# Side-chain substitutions in a minibinder against a bacterial GIY-YIG protein

The target was a bacterial GIY-YIG domain-containing protein, and the sequence used may represent only one domain of it.

Target sequence: MAYHIYILQSIQTGRLYIGQTANLVSRLDRHNAGSVPSTKPYRPWNLIFSKEFLTRTEAIKEENRLKKLKSKDYILKYISAKASRL

The binder was a helical minibinder of 94 residues.

Starting design: SESRRERFRQALRSLINQFLIHFPEIIEKNEEIQSARAKLEEAKTPEERLRDFRELLEAIAKRSGDLSPAQKEQVKVFRQQLKNQFKILEELRQ

Here is the predicted structure of the unmutated complex.
């Protein structure tokens, strides 16, 4: 079973949200349906990054590391460091 | 509203790049998939890019016999992400 970290960006405000989940599809749906109070006011949310981990412990560690970053710019640079391009 | 459109464009580019890293061998080996990727690279509008991304995803999904169980799961994830992107694009037009 895979665990995911994910980063959402509010289309309206540019605000970021960082989370982890074992079920990314259902979790994204909940954020955009308004079922998560902390993200409801800033809908719609766009998924801008996700990463899989083999264990929940590893996913939580990386989630916590990303949440401790003090700058949206630093988080966005982390995302853009992906090597793959189209 | 220009900021919102730019954020959408950047998120879509990031999503496409994350998708592509899951399917390197199929992309390298398959001319139909390479052609779909080339169309996506040439897309000029967000509507074209989403349509071309969906076509690329479905071309890969058609080769399910070549996909690992993990890759099949990624197809499901990205199908849902595409649905979300089409909804957001409609909302941006309002």
């Amino acid at each position: 079973m895979a665990y995911h970290i994910y980063i959402l960006q509010s289309i309206q405000t540019g605000r970021l949200y960082i989370g982890q989940t074992a079920n990314l599809v259902s979790r994204l749906d909940r954020h955009n349906a308004g079922s998560v109070p902390s993200t409801k006011p800033y809908r719609p949310w766009n998924l801008i990054f996700s990463k899989e981990f083999l264990t929940r412990t590893e996913a939580i560690k990386e989630e916590n590391r990303l949440k401790k970053l003090k700058s949206k710019d630093y988080i966005l640079k982390y995302i853009s460091a992906k090597a793959s391009r189209l | 509203s220009e900021s919102r459109r730019e954020r959408f464009r950047q998120a879509l580019r990031s999503l496409i790049n994350q998708f592509l890293i899951h399917f390197p061998e199929i992309i390298e080996k398959n001319e139909e998939i390479q052609s779909a990727r080339a169309k996506l690279e040439e897309a000029k509008t967000p509507e074209e890019r989403l349509r071309d991304f969906r076509e690329l995803l479905e071309a890969i999904a058609k080769r399910s016999g070549d996909l690992s169980p993990a890759q099949k799961e990624q197809v499901k994830v990205f199908r849902q992400q595409l649905k979300n992107q089409f909804k957001i694009l409609e909302e941006l037009r309002q």

The site on the target included strand residues Q9, S10, G14 and W45 to S50, loop residues I11 to T13, P44 and L86, and helical residues such as V25, L28, D29 and A83. All structures and effects on binding described here came from computational prediction and were not measured.

Each variant was made from the best design so far and compared with it. The starting design had no reliably predicted position on the target, so no contacts could be assigned to its residues.

## 1. Positions 11 and 16

The first variant changed A to Y at position 11 and I to Y at position 16, both in binder helix 1. Computed binding stayed about level. The added aromatic rings did not produce a well-defined complex, and neither was kept.

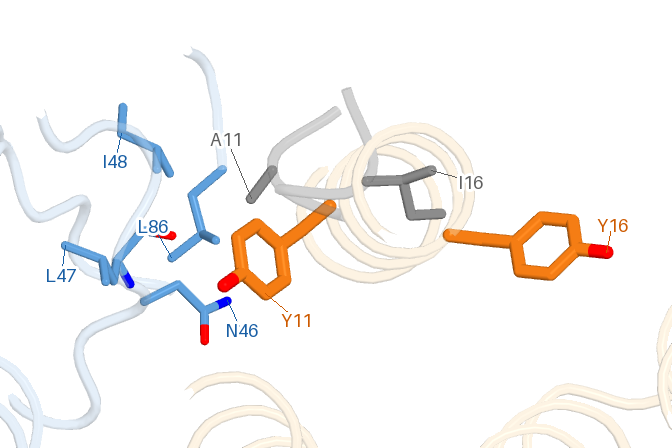
A to Y at position 11 and I to Y at position 16 near target N46, L47, I48 and L86, with old side chains in gray, new ones in orange and target residues in blue. The close-ups each come from a single predicted structure, whose polar contacts are dashed; the description keeps to bonds found in a majority of the models.

## 2. Position 76

In binder helix 5, K to L at position 76 exchanged a positive charge for a hydrophobic side chain. The variant performed much like the starting design in silico, and its placement remained uncertain.

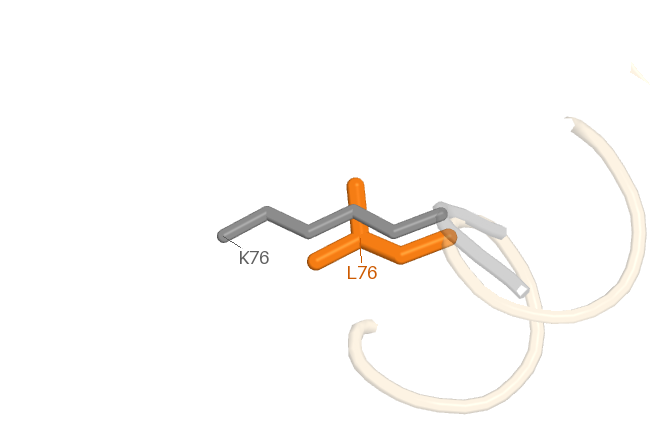
K to L at position 76, with no target residue near enough to be drawn.

## 3. Position 21

The substitution I to V at position 21 shortened a branched side chain in helix 1 by one carbon. It was computed to be roughly neutral, with the docking still unresolved.

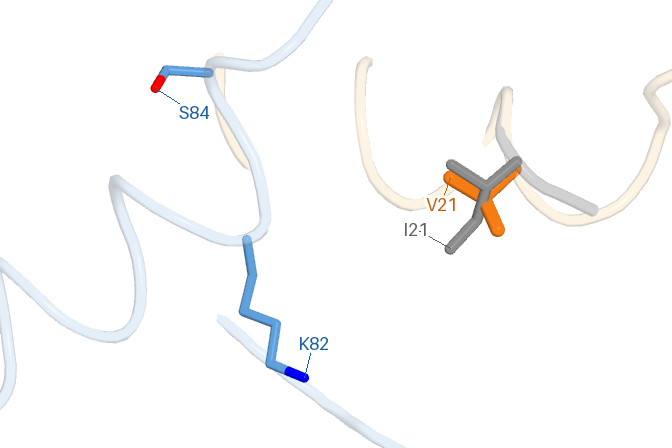
I to V at position 21, with target K82 and S84.

## 4. Position 7

Near the start of helix 1, R to S at position 7 replaced a long, charged side chain with a short, polar one. Computed binding went down. Lost reach or weaker helix formation could have contributed, but there were no dependable contacts to check either idea against.

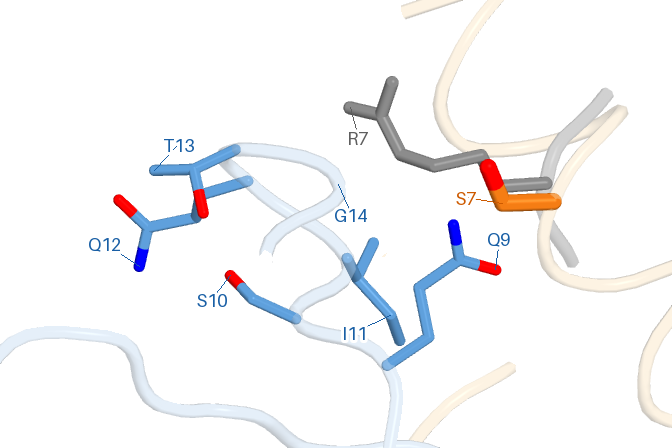
R to S at position 7 beside target Q9 to G14.

## 5. Position 88

This variant placed an aromatic ring in helix 5 through I to F at position 88. It underperformed in silico. The ring may have been too bulky, although the complex was too poorly defined to show a clash.

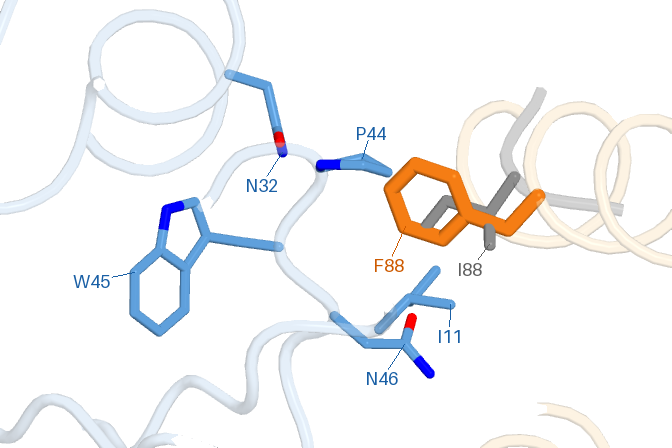
I to F at position 88, with target I11, N32, P44, W45 and N46.

## 6. Positions 7 and 21

Helix 1 received R to K at position 7 and I to G at position 21. The pair was computed to be unfavorable and gave no settled binding mode. Lysine preserved the charge, whereas glycine removed a side chain and tends to loosen helices, but their effects could not be separated.

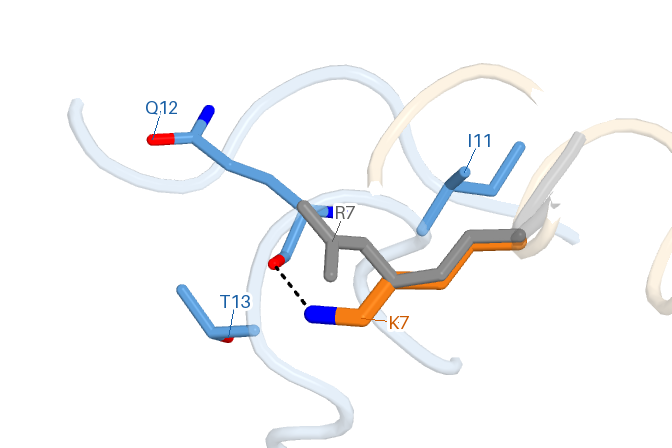
R to K at position 7 near target I11, Q12 and T13, with the old binder laid onto the new pose.

## 7. Position 11

The substitution A to S at position 11 added a hydroxyl to a small helix 1 residue. Computed binding hardly moved, and the binder's location was still unclear.

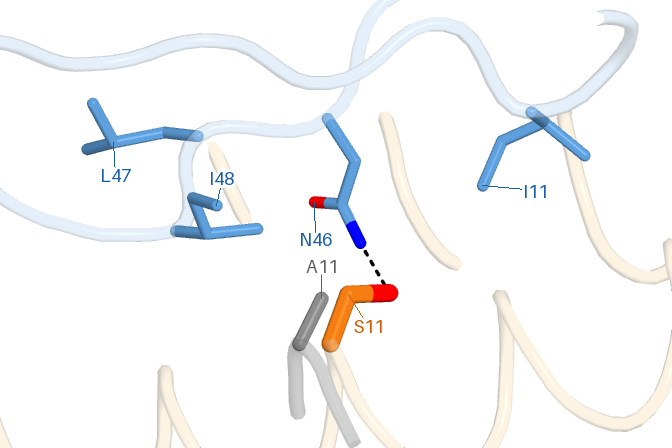
A to S at position 11, with target I11, N46, L47 and I48.

## 8. Position 17

A long, positively charged side chain entered helix 1 with N to R at position 17. It made little difference in silico and revealed no reliable contacts.

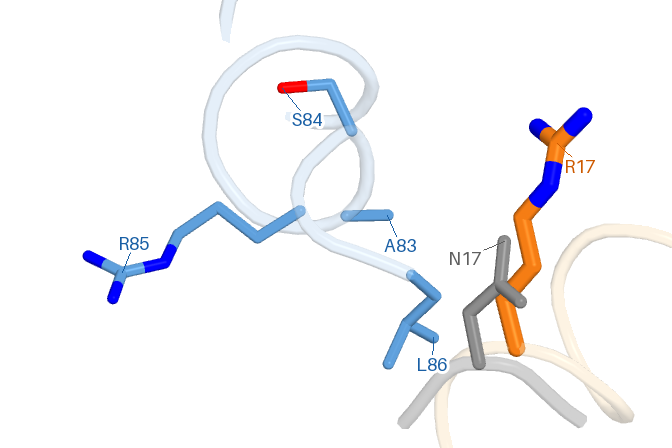
N to R at position 17 near target A83 to L86.

## 9. Positions 77 and 92

Helix 5 was altered by V to L at position 77 and L to T at position 92. Together they lowered computed binding. With no trustworthy interface, the cause was unknown, and the starting design remained the best design so far.

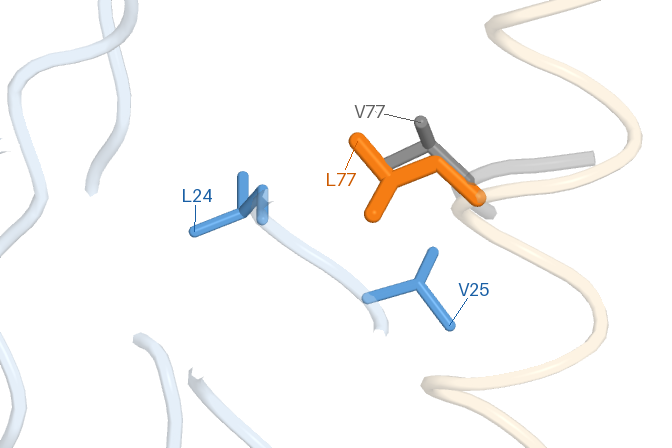
V to L at position 77, with target L24 and V25.

## 10. Position 85

In helix 5, Q to N at position 85 retained an amide while shortening the side chain by one methylene. Computed binding went up sharply, and the complex was confidently predicted for the first time.

Binder N85 formed a hydrogen bond to target N46. The shorter, less flexible side chain probably held its amide at a suitable distance from this partner, helping to set the helix against the target. Because the substitution was made alone, the gain could be attributed to it. This variant became the best design so far.

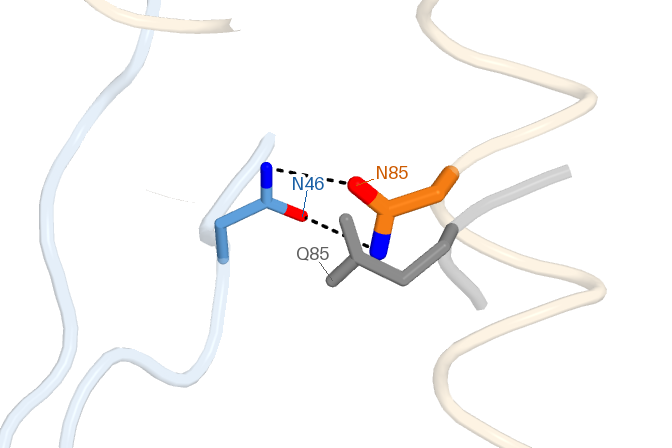
Q to N at position 85, with target N46.

## 11. Positions 7 and 81

The next variant combined R to I at position 7 with Q to D at position 81. Binder R7 had hydrogen-bonded to the backbone of target I11 and Q12 and rested against T13 and G14. Binder Q81, in helix 5, had lain against target L47 and hydrogen-bonded to its backbone.

The variant underperformed badly in silico, and the defined binding mode was lost. Isoleucine has no side-chain hydrogen-bond donor, and aspartate is shorter than glutamine and normally only accepts such bonds. Either substitution could therefore have broken a link to the target backbone. Both were discarded.

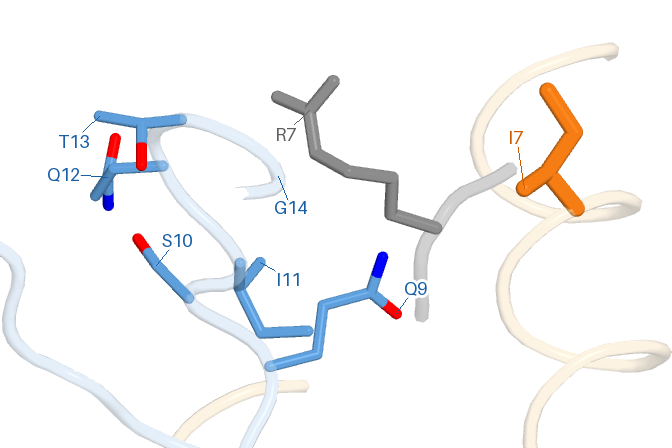
R to I at position 7 near target Q9 to G14, with the variant laid onto the earlier design's pose.

## 12. Positions 7 and 88

Here R to H at position 7 accompanied I to V at position 88. Binder R7 had engaged target I11 to G14, while binder I88 had sat against target I11, P44 and N46. The combination was computed to be unfavorable and was not kept.

H7 still lay against target T13 and G14, but hydrogen-bonded to the T13 backbone instead of that of I11 and Q12. V88 touched target I11, Q12 and P44, losing N46. Elsewhere, binder F8 gained packing on target I11, and binder Q80 lost contact with target V25. The shorter side chains may have fitted less closely, though neither could be singled out.

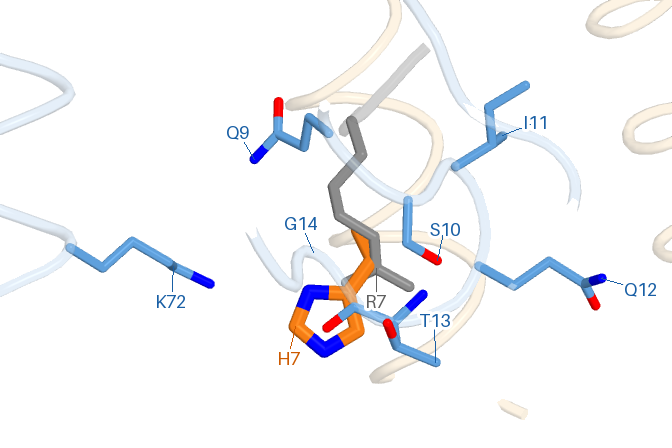
R to H at position 7, with target Q9 to G14 and K72.

## 13. Positions 8 and 17

Helix 1 was changed by F to Y at position 8 and N to S at position 17. Binder F8 had only grazed target I11 and N46, and binder N17 had been similarly marginal at target A83 and L86.

Computed binding fell, so the pair was set aside. Y8 and S17 made the same faint contacts as their predecessors, leaving the decline unexplained.

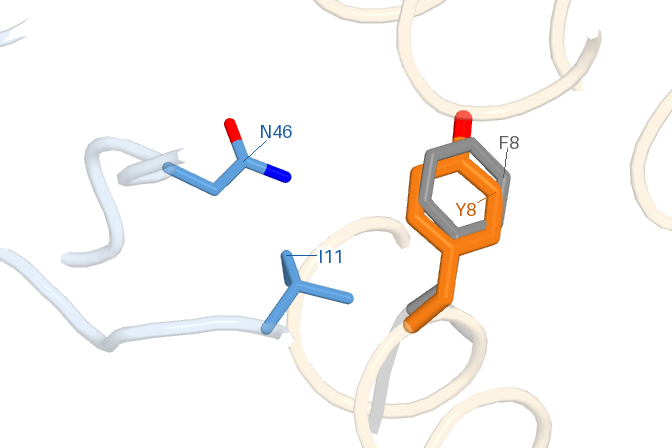
F to Y at position 8, with target I11 and N46.

## 14. Positions 7 and 18

This variant paired R to H at position 7 with Q to F at position 18, both in helix 1. Binder R7 had contacted target I11 to G14. Binder Q18 had touched target F49 and hydrogen-bonded to the S50 backbone. The variant outperformed the best design so far by a wide margin in silico and replaced it.

F18 gave up the hydrogen bond but spread across target L47, I48, F49 and S50. H7 lay against target Q12, T13 and G14 and bonded to the T13 backbone. The binder also shifted: its R4 exchanged packing on target Q12 for a hydrogen bond, and its F8 gained packing and a backbone-to-backbone hydrogen bond with target I11. Contacts from binder A11 to target N46 and binder V77 to target L24 were lost.

Covering a largely hydrophobic strand with an aromatic ring was a plausible source of the gain, especially as H7 had also appeared in the unfavorable variant 12. Neither substitution was tested alone, however.

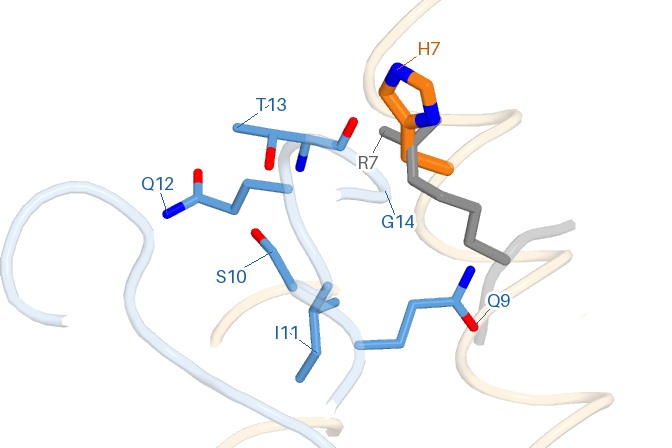
R to H at position 7 beside target Q9 to G14.

## 15. Positions 73 and 80

In helix 5, E to L at position 73 was made together with Q to K at position 80. Binder E73 had rested on target V25, and binder Q80 had just brushed target D29. Computed binding went up, and both substitutions were carried forward in the new best design so far.

L73 maintained the V25 contact, and K80 formed a salt bridge with D29, while binder A11 lost its packing against target I11. Leucine probably suited the nonpolar valine better than a carboxylate had, and lysine complemented the acidic D29. The share of each in the gain was unresolved.

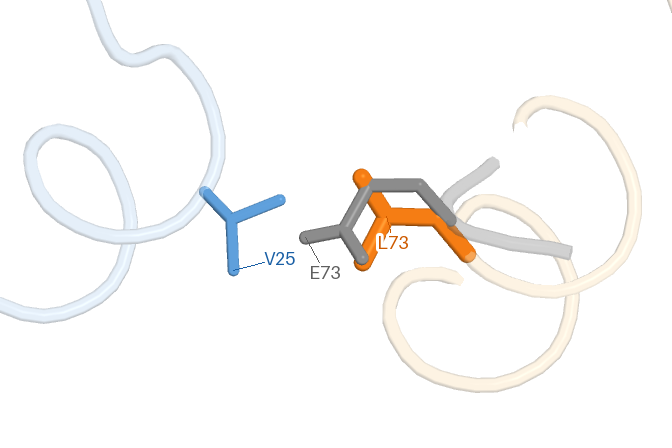
E to L at position 73, with target V25.

## 16. Positions 18 and 88

The substitutions were F to V at position 18 and I to S at position 88. Binder F18 had covered target L47 to S50, and binder I88 had nestled against target I11, Q12 and P44.

The pair was computed to be strongly unfavorable and was dropped. The binder could no longer be placed with confidence, probably because hydrophobic surface had been removed from both contacting helices at once.

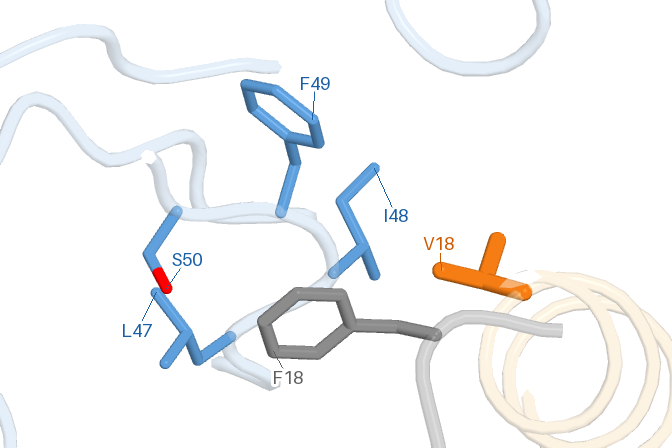
F to V at position 18, with target L47 to S50.

## 17. Positions 18 and 91

In this variant, F to V at position 18 came with E to L at position 91 in helix 5. Binder F18 had spanned target L47 to S50, whereas binder E91 had scarcely reached target Q12. Computed binding went down steeply, and the variant was not retained.

V18 touched only target I48, and L91 made no consistent contact. Hydrogen bonds from binder R4, F8 and S14 to target Q12, I11 and Q9, respectively, also disappeared. Both variants containing V18 fared far worse, which suggested that the larger ring helped seat helix 1, although each carried a second substitution.

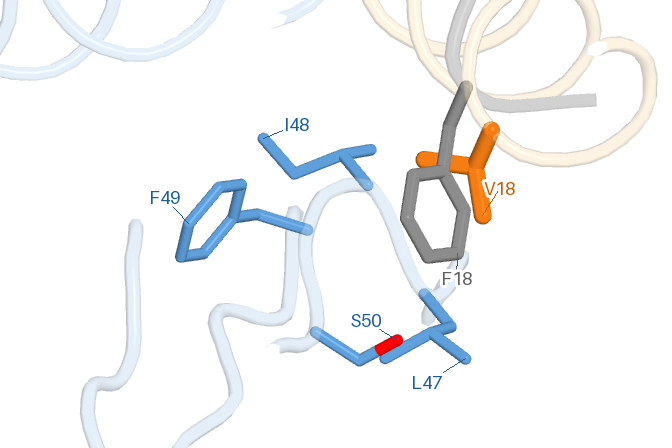
F to V at position 18, shown against target L47, I48, F49 and S50.

## The best design and what the predictions favored

Variant 15 was the best design overall, with a confidently predicted interface and computed binding far above that of the starting design. It carried R to H at position 7, Q to F at position 18, E to L at position 73, Q to K at position 80 and Q to N at position 85.

Final design: SESRREHFRQALRSLINFFLIHFPEIIEKNEEIQSARAKLEEAKTPEERLRDFRELLEAIAKRSGDLSPAQKLQVKVFRKQLKNNFKILEELRQ

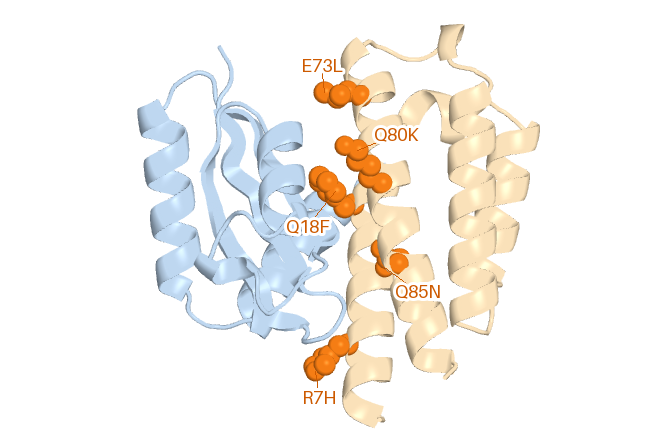
The whole final complex, with the target in pale blue, the binder in pale orange and side chains that differ from the start as orange spheres.

The predictions favored a binder that met the target's N46 to S50 strand with both helices 1 and 5. The clearest preference was for a short amide at binder position 85, hydrogen-bonded to target N46. A large aromatic residue at position 18 appeared to suit target L47 to S50, with Q81 bonding to the L47 backbone and packing on target L28.

Around target I11 to G14, the favored designs had a side chain capable of backbone hydrogen bonding at position 7 and isoleucine at position 88, which also reached target P44. On the nearby target helix, the predictions favored the combination of a hydrophobic residue at position 73 against V25 and a positive charge at position 80 opposite D29.

They disfavored serine at position 7 and phenylalanine at position 88, each tested alone before a binding mode was established. They also disfavored variants that shrank F18 or I88, or that replaced R7 and Q81 together with isoleucine and aspartate, although that evidence came from paired substitutions.